Q: The target is a zinc finger CHCC-type domain-containing protein from Alphaproteobacteria, possibly just one domain of it.

Target sequence: MAEIQIPHYQNTDGYTVIEIPVKKFKCIGANPPHDHPHIYLDMGKNDSIVCPYCSTLYKYNSQLEKDQTIPPNCLVGN

Starting antibody Fv, numbered sequentially along each chain: VH: QVQLEQSGAEVKKPGSSVKVSCKASGPFAIEAYISWVRQAPGQGLEWMGRILPILGKANYAQKFQGRVTFTADKSTATSYMELRSLKSEDTAVYYCARPDYENKIYSMDVWGLGTTVTVSS VL: DIVMTQSPLSLPVIPGEPASISCRSSQSLQVSSSVNVVDWYLQKPGQSPQLLIYLASNRFSGVPDRFSGSGSGTDFTLTISRVEAEDVGVYYCLQNLRLESYTFGGGTKLEIK

The predicted pose of the binder on its target:
Amino acid sequence: MAEIQIPHYQNTDGYTVIEIPVKKFKCIGANPPHDHPHIYLDMGKNDSIVCPYCSTLYKYNSQLEKDQTIPPNCLVGN
Amino acid sequence: QVQLEQSGAEVKKPGSSVKVSCKASGPFAIEAYISWVRQAPGQGLEWMGRILPILGKANYAQKFQGRVTFTADKSTATSYMELRSLKSEDTAVYYCARPDYENKIYSMDVWGLGTTVTVSS
Amino acid sequence: DIVMTQSPLSLPVIPGEPASISCRSSQSLQVSSSVNVVDWYLQKPGQSPQLLIYLASNRFSGVPDRFSGSGSGTDFTLTISRVEAEDVGVYYCLQNLRLESYTFGGGTKLEIK
Repeated sequence: MAEIQIPHYQNTDGYTVIEIPVKKFKCIGANPPHDHPHIYLDMGKNDSIVCPYCSTLYKYNSQLEKDQTIPPNCLVGN
Repeated sequence: QVQLEQSGAEVKKPGSSVKVSCKASGPFAIEAYISWVRQAPGQGLEWMGRILPILGKANYAQKFQGRVTFTADKSTATSYMELRSLKSEDTAVYYCARPDYENKIYSMDVWGLGTTVTVSS
Repeated sequence: DIVMTQSPLSLPVIPGEPASISCRSSQSLQVSSSVNVVDWYLQKPGQSPQLLIYLASNRFSGVPDRFSGSGSGTDFTLTISRVEAEDVGVYYCLQNLRLESYTFGGGTKLEIK
């Protein structure tokens, strides 16, 4: 079975809250080489989740396009 | 510096509409949500909703759903709040507000000076 | 909508004395053991609101350390350890837990006796 790639988010700038268009994702913390262990996060039925490593609060925003974050440019690789 | 410049005071009759502008300057001028907050004379603050200018997509507080429209012009970094079917209780100061992402926070730390809208017969 | 209830409505204080303002929410604002989504704002006479505290307990840049926020879940407090004359105005709490439904409290007017 082919592995489905999920989006990875970074918080190198240290924002307290990042809005993202998905509920299932990985947080890497700061960009390499200062990243924390990459952690899978799933909001489930909730609309937010806090990363246990970097304390970033991620909020789900269904209006965002799949390559967008608020603040901008928190999607890794794109 | 992030700044929000609002349009001037308006006097309107009941049943009409008003459109207030909010021009953003500085970093992230169209990439941050613009919130609209009103304050009737002697009353508290009331959040009306927000718009993301780069997408032109908005959220409205339930009280204002159907009566208010938020729009944005990306080329001028100007957001607009239009309130329809005005009543005397819509007399208020209308603020726009946004985060300054250079402060790394999500909260509304930048506010316009407000636009006074007076609805009278 | 989440209702935010502030008390007291009016708070006369003597300069140099402490002050406390309460804000209660109709639903929990707690998103983790240490994260609660509540802001505090001050509106000085004739001015636009200004941010004081975000995420319940974090002081915004430039806010004096006599201001502190505390609480969790549904019960939140703004404390001023020693009130100064420049602190007069109306204080508002704000919940921003849900993206489409921010709600202000009714406000607390702080006055010098």

A: All structures and effects here are computed, not measured, and come from comparing predicted interfaces.

Q: The first mutant has aspartate in place of heavy Leu52, which rests against target Ile70 from CDR-H2. What happens?

A: The replacement is predicted to destabilize the complex. The antibody adopts a different pose, with the aspartate only grazing target Tyr53. A charged group is probably a poor partner for the hydrophobic Ile70.

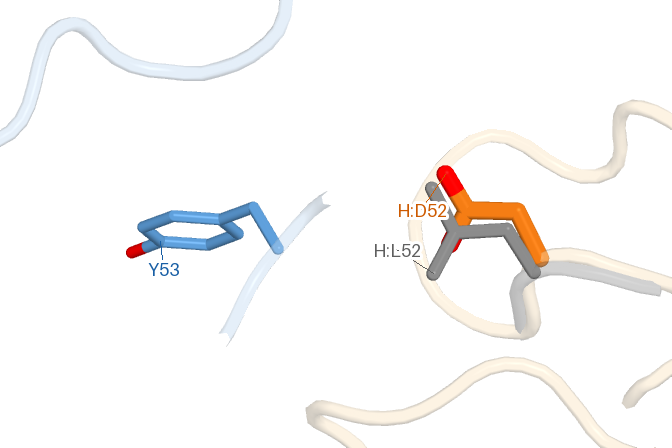
Aspartate in place of heavy Leu52 near target Tyr53, with the old binder laid onto the new pose; close-ups show old side chains gray, new ones orange and target residues blue. Throughout, dashed lines are the polar contacts of just the one model drawn; the description keeps to bonds found in a majority of the models.

Q: Heavy Leu55, in the same loop, lies against target Leu64 and Gln68. What about isoleucine there?

A: The modelled interface deteriorates. Isoleucine finds no lasting contact and the pose shifts, parting heavy Tyr33 from target Asn61 and Ile70, and heavy Tyr101 from target Pro72. Branching nearer the backbone may be the wrong shape here.

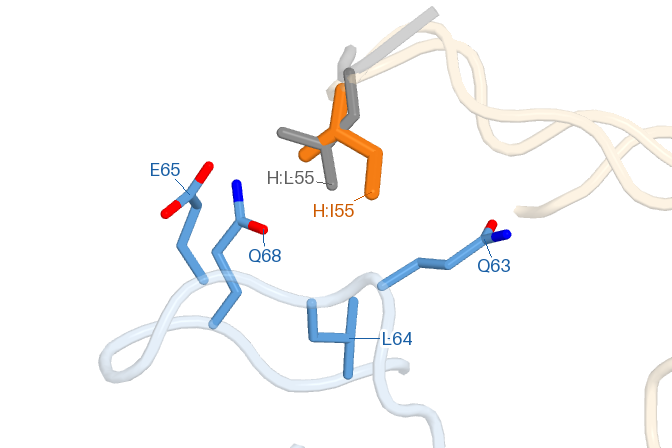
Isoleucine in place of heavy Leu55, with target Gln63, Leu64, Glu65 and Gln68.

Q: And aspartate in place of heavy Glu31, a CDR-H1 residue touching target Pro72?

A: That is predicted to be damaging. In a shifted pose, aspartate just brushes target Pro52, and contacts with target Lys59, Leu64 and Pro72 are lost elsewhere. Since the charge is unchanged, shorter reach is the likelier cause.

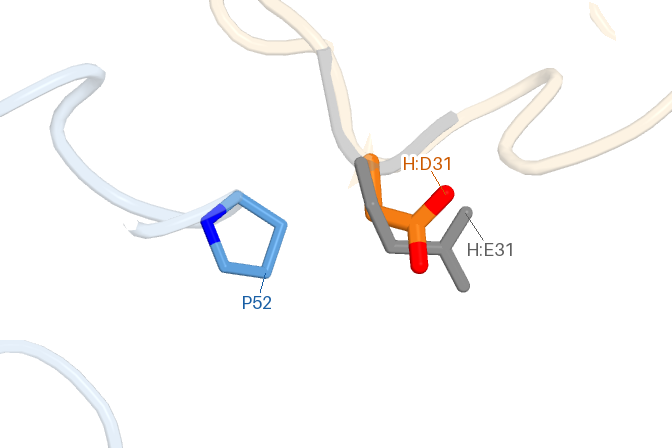
Aspartate in place of heavy Glu31 near target Pro52, with the old binder laid onto the new pose.

Q: Heavy Phe28 also meets target Pro72. How does asparagine fare in its place?

A: It is predicted to destabilize the complex. The pose changes, and asparagine has no consistent partner. Aromatic rings stack well on proline, which a small polar amide presumably cannot match.

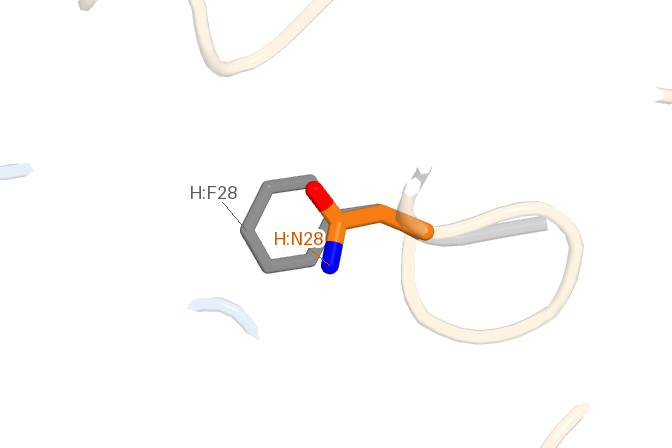
Asparagine in place of heavy Phe28, with the old binder laid onto the new pose and no target residue close enough to draw.

Q: In CDR-L1, light Ser32 sits against target Val50. What does isoleucine do there?

A: The modelled interface improves, and this mutant becomes the running best. Isoleucine keeps the Val50 contact, while heavy Lys104 gains one with target Asp13. A larger hydrophobic side chain probably covers the valine better.

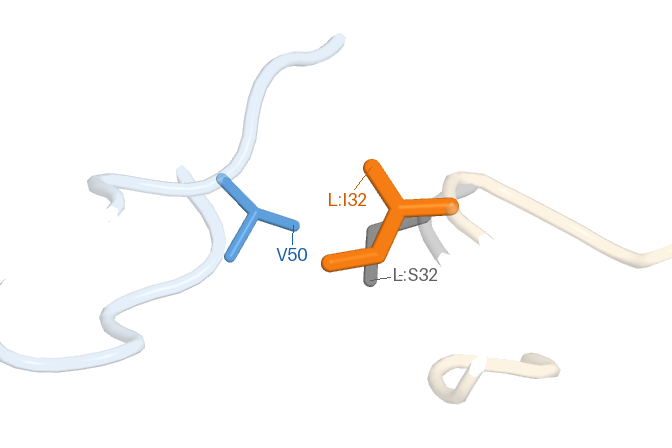
Isoleucine in place of light Ser32, with target Val50.

Q: On that background, what about arginine in place of light Leu99, which contacts target Glu19 and Asn61 from CDR-L3?

A: The replacement is predicted to be damaging. Arginine keeps Asn61 but loses Glu19, despite their opposite charges. Heavy Lys57 loses its salt bridge to target Glu65, and heavy Ala58 its backbone hydrogen bond to target Gln63. The long, charged side chain may fit poorly here.

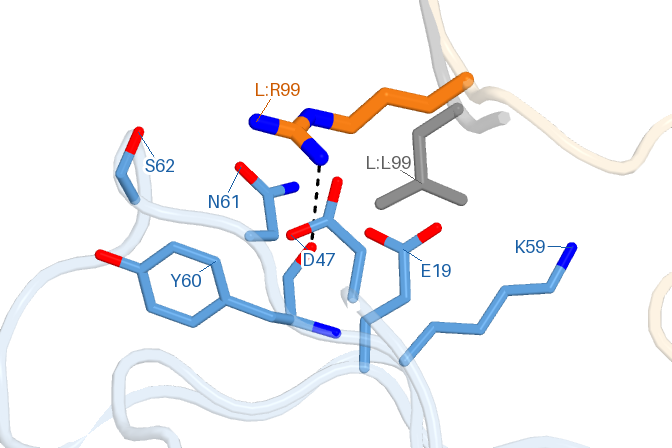
Arginine in place of light Leu99, with target Glu19, Asp47, Lys59, Tyr60, Asn61 and Ser62.

Q: Heavy Arg50, in CDR-H2, forms a salt bridge with target Glu19. What if it is lysine?

A: Lysine is predicted to be tolerated, without gain, so arginine stays. The lysine hardly reaches Glu19, and contacts with target Gln63 and Asp13 lapse elsewhere. Heavy Tyr33 now hydrogen bonds to Glu19, which may compensate.

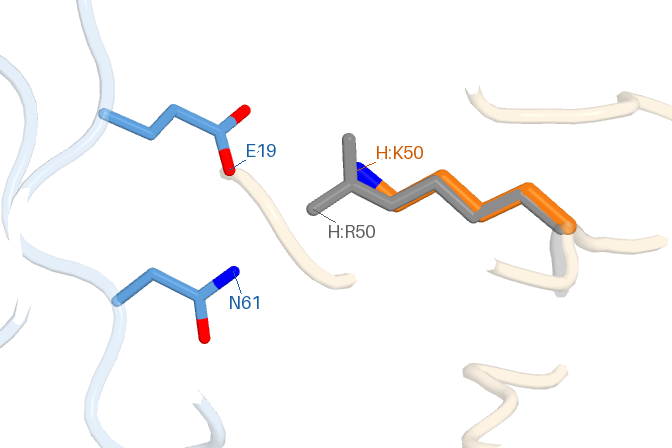
Lysine in place of heavy Arg50, with target Glu19 and Asn61.

Q: What about aspartate in place of light Leu55, which only skims target Thr16 from CDR-L2?

A: The modelled interface is about as good as before, and leucine is kept. Aspartate is equally peripheral, which may explain the indifference, although heavy Lys57 loses its salt bridge and heavy Lys104 gives up some contact with target Asp13 and Thr16.

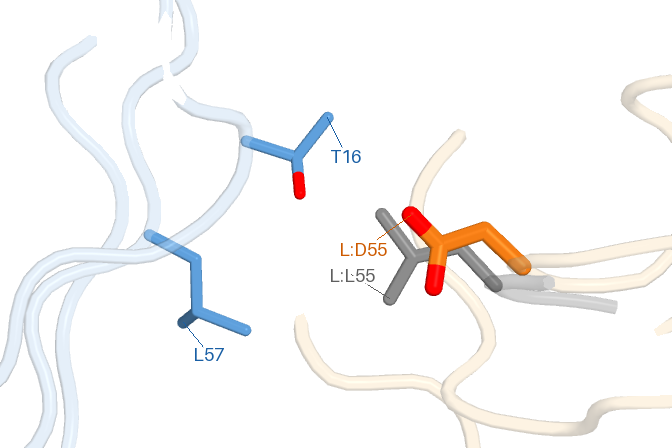
Aspartate in place of light Leu55, with target Thr16 and Leu57.

Q: In CDR-H3, heavy Tyr106 lies against target Val17 and Lys59. What does asparagine do in its place?

A: It is predicted to stabilize the complex and joins the running best. Asparagine touches only Val17, while heavy Lys104 trades contact with target Asp13 for Gly14. The smaller residue might let the loop settle better, though the contacts give no clear reason.

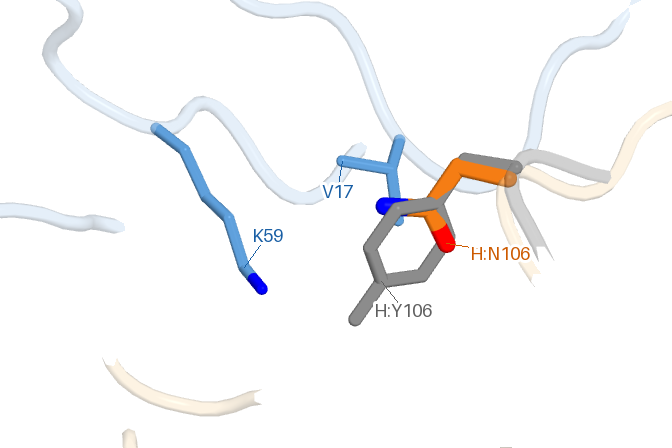
Asparagine in place of heavy Tyr106, with target Val17 and Lys59.

Q: Light Ser34, in CDR-L1, has no regular contact with the target. What about aspartate there?

A: This replacement is predicted to be advantageous and is carried forward. Aspartate has no regular partner either, so the contacts do not explain the gain.

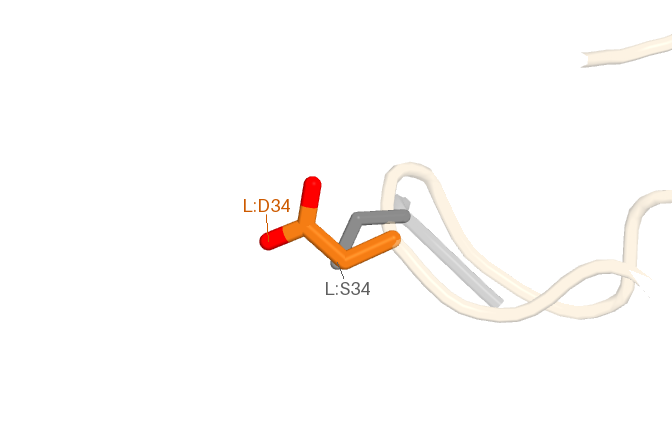
Aspartate in place of light Ser34, with no target residue close enough to draw.

Q: And leucine in place of heavy Ile105, a CDR-H3 residue just within reach of target Thr16?

A: The predictions show no real change, so isoleucine remains. Leucine sits more fully against Thr16, but that contact apparently adds little.

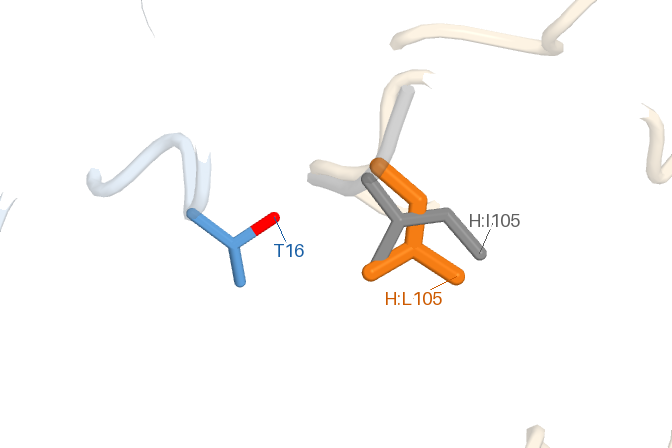
Leucine in place of heavy Ile105, with target Thr16.

Q: Light Arg98, in CDR-L3, has no stable partner on the target in the running best. How does lysine compare?

A: It is predicted to be tolerated, but is not adopted. Lysine also finds no partner, and exchanging positive side chains probably matters little in that setting.

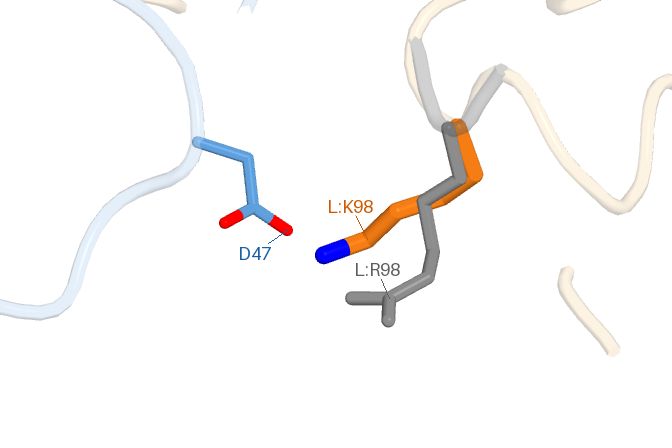
Lysine in place of light Arg98, with target Asp47.

Q: Heavy Lys104, in CDR-H3, leans on target Tyr15 and hydrogen bonds to the backbone of target Asp13 and, through its own backbone, to target Thr16. What about serine?

A: The modelled interface deteriorates sharply. Serine keeps the Asp13 bond, the Tyr15 contact and the backbone pairing with Thr16, losing only part of the hydrogen bonding to Thr16. That hardly explains so large a drop; lysine's length and its positive charge near Asp13 may both matter.

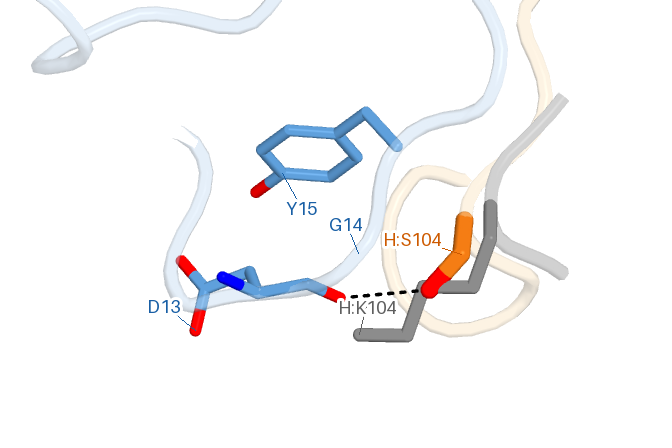
Serine in place of heavy Lys104, with target Asp13, Gly14 and Tyr15.

Q: Back at heavy Ile105, with its faint contact to target Thr16, what does tyrosine do?

A: Tyrosine is predicted to destabilize the complex. It covers target Thr16 and Val17, but heavy Tyr33 loses target Ile70 and heavy Leu55 loses target Leu64. As leucine is tolerated, the bulkier ring may be nudging the antibody off those hydrophobic contacts.

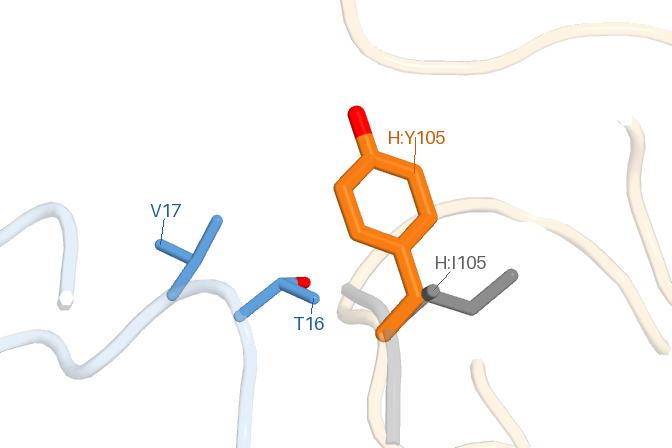
Tyrosine in place of heavy Ile105, with target Thr16 and Val17.

Q: Light Leu99 now touches target Glu19, Lys59 and Asn61. What about valine in its place?

A: The modelled interface improves, making this the running best. Valine keeps those partners, and light Arg98 gains a salt bridge to target Asp47, though heavy Lys57 loses its own to target Glu65. Taken with the arginine mutant, this suggests that a compact side chain fits best.

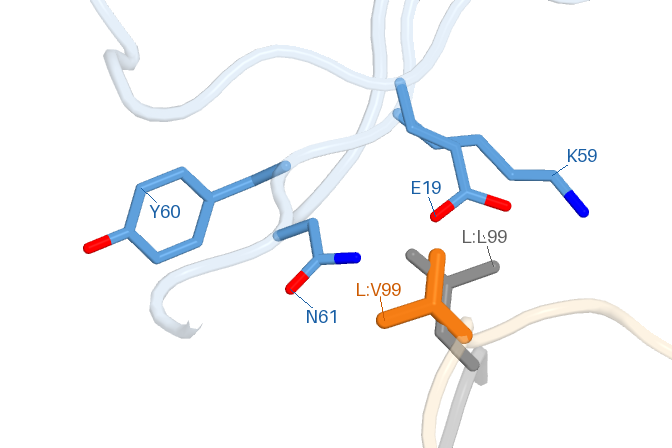
Valine in place of light Leu99, with target Glu19, Lys59, Tyr60 and Asn61.

Q: Light Asn96, also in CDR-L3, hydrogen bonds through its backbone to target Lys59. What happens with arginine?

A: The replacement is predicted to be damaging. The backbone bond survives, but arginine brings positive charge close to Lys59, and light Val35 comes away from target Val50. Repulsion is a likely cause.

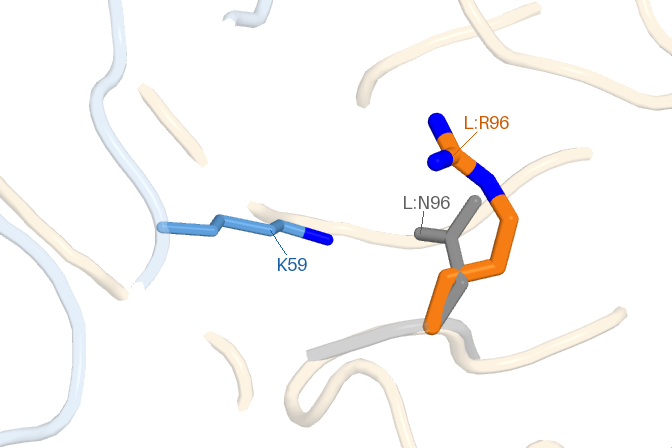
Arginine in place of light Asn96, with target Lys59.

Q: And leucine in place of light Ile32, which rests on target Val50?

A: The modelled interface holds steady, and isoleucine is retained. Leucine makes the same contact, suggesting that hydrophobic bulk matters more here than exact shape.

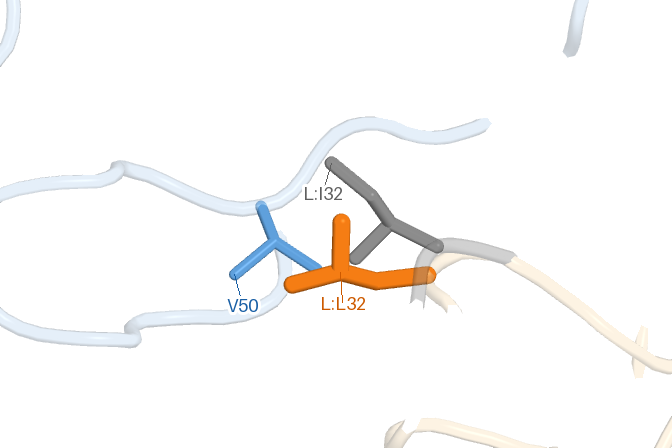
Leucine in place of light Ile32, with target Val50.

Q: Heavy Glu31 still touches target Pro72. How does histidine fare there?

A: Histidine is predicted to be tolerated, with no advantage, so glutamate stays. It preserves the Pro72 contact, and light Val31 picks up target Ser48. Together with the aspartate mutant, this suggests that reaching the proline counts for more than negative charge.

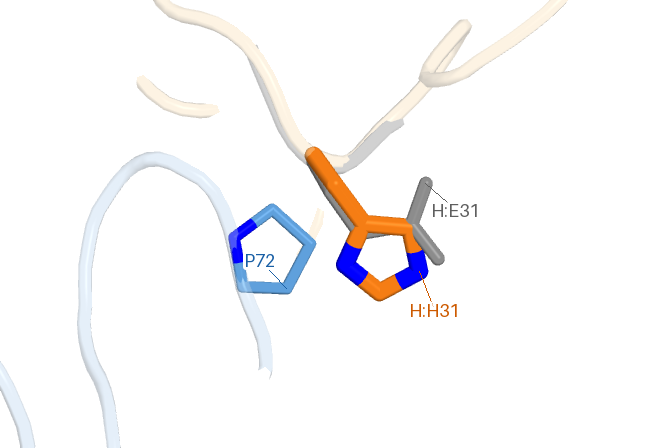
Histidine in place of heavy Glu31, with target Pro72.

Q: Which design is best overall?

A: It has isoleucine in place of light Ser32, aspartate in place of light Ser34, valine in place of light Leu99 and asparagine in place of heavy Tyr106. Its interface is confidently modelled and predicted to be far better than the starting one.

Final sequence: VH: QVQLEQSGAEVKKPGSSVKVSCKASGPFAIEAYISWVRQAPGQGLEWMGRILPILGKANYAQKFQGRVTFTADKSTATSYMELRSLKSEDTAVYYCARPDYENKINSMDVWGLGTTVTVSS VL: DIVMTQSPLSLPVIPGEPASISCRSSQSLQVISDVNVVDWYLQKPGQSPQLLIYLASNRFSGVPDRFSGSGSGTDFTLTISRVEAEDVGVYYCLQNLRVESYTFGGGTKLEIK

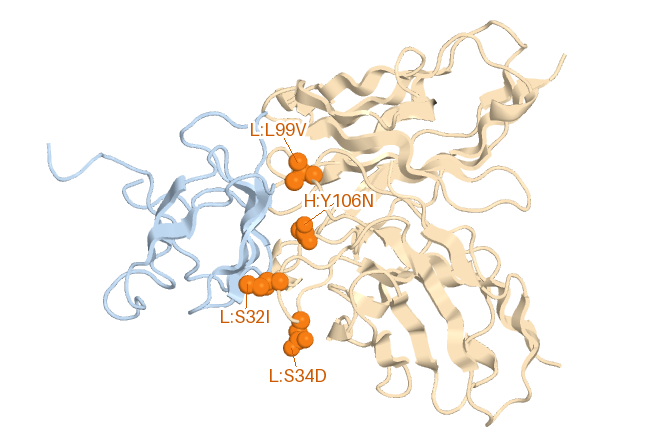
The whole final complex, with the target pale blue, the binder pale orange and side chains that differ from the start as orange spheres.

Q: What does this target want from a binder?

A: The predictions favor nonpolar cover for its hydrophobic residues: aromatic heavy Phe28 on target Pro72, heavy Leu52 on target Ile70, heavy Leu55 on target Leu64, and isoleucine or leucine at light 32 on target Val50. Heavy 31 appears to need enough reach for target Pro72.

They strongly favor lysine over serine at heavy 104, along the target's Asp13 to Thr16 loop. Around target Val17, Glu19 and Lys59 they prefer smaller residues, asparagine at heavy 106 and valine at light 99, while heavy 50 accepts arginine or lysine. Aspartate at light 34 is favored for no evident reason.

They disfavor arginine at light 96 or 99, near target Lys59, a bulky ring at heavy 105, isoleucine at heavy 55, and short polar side chains at heavy 28, 31 and 52, where such replacements move the whole pose.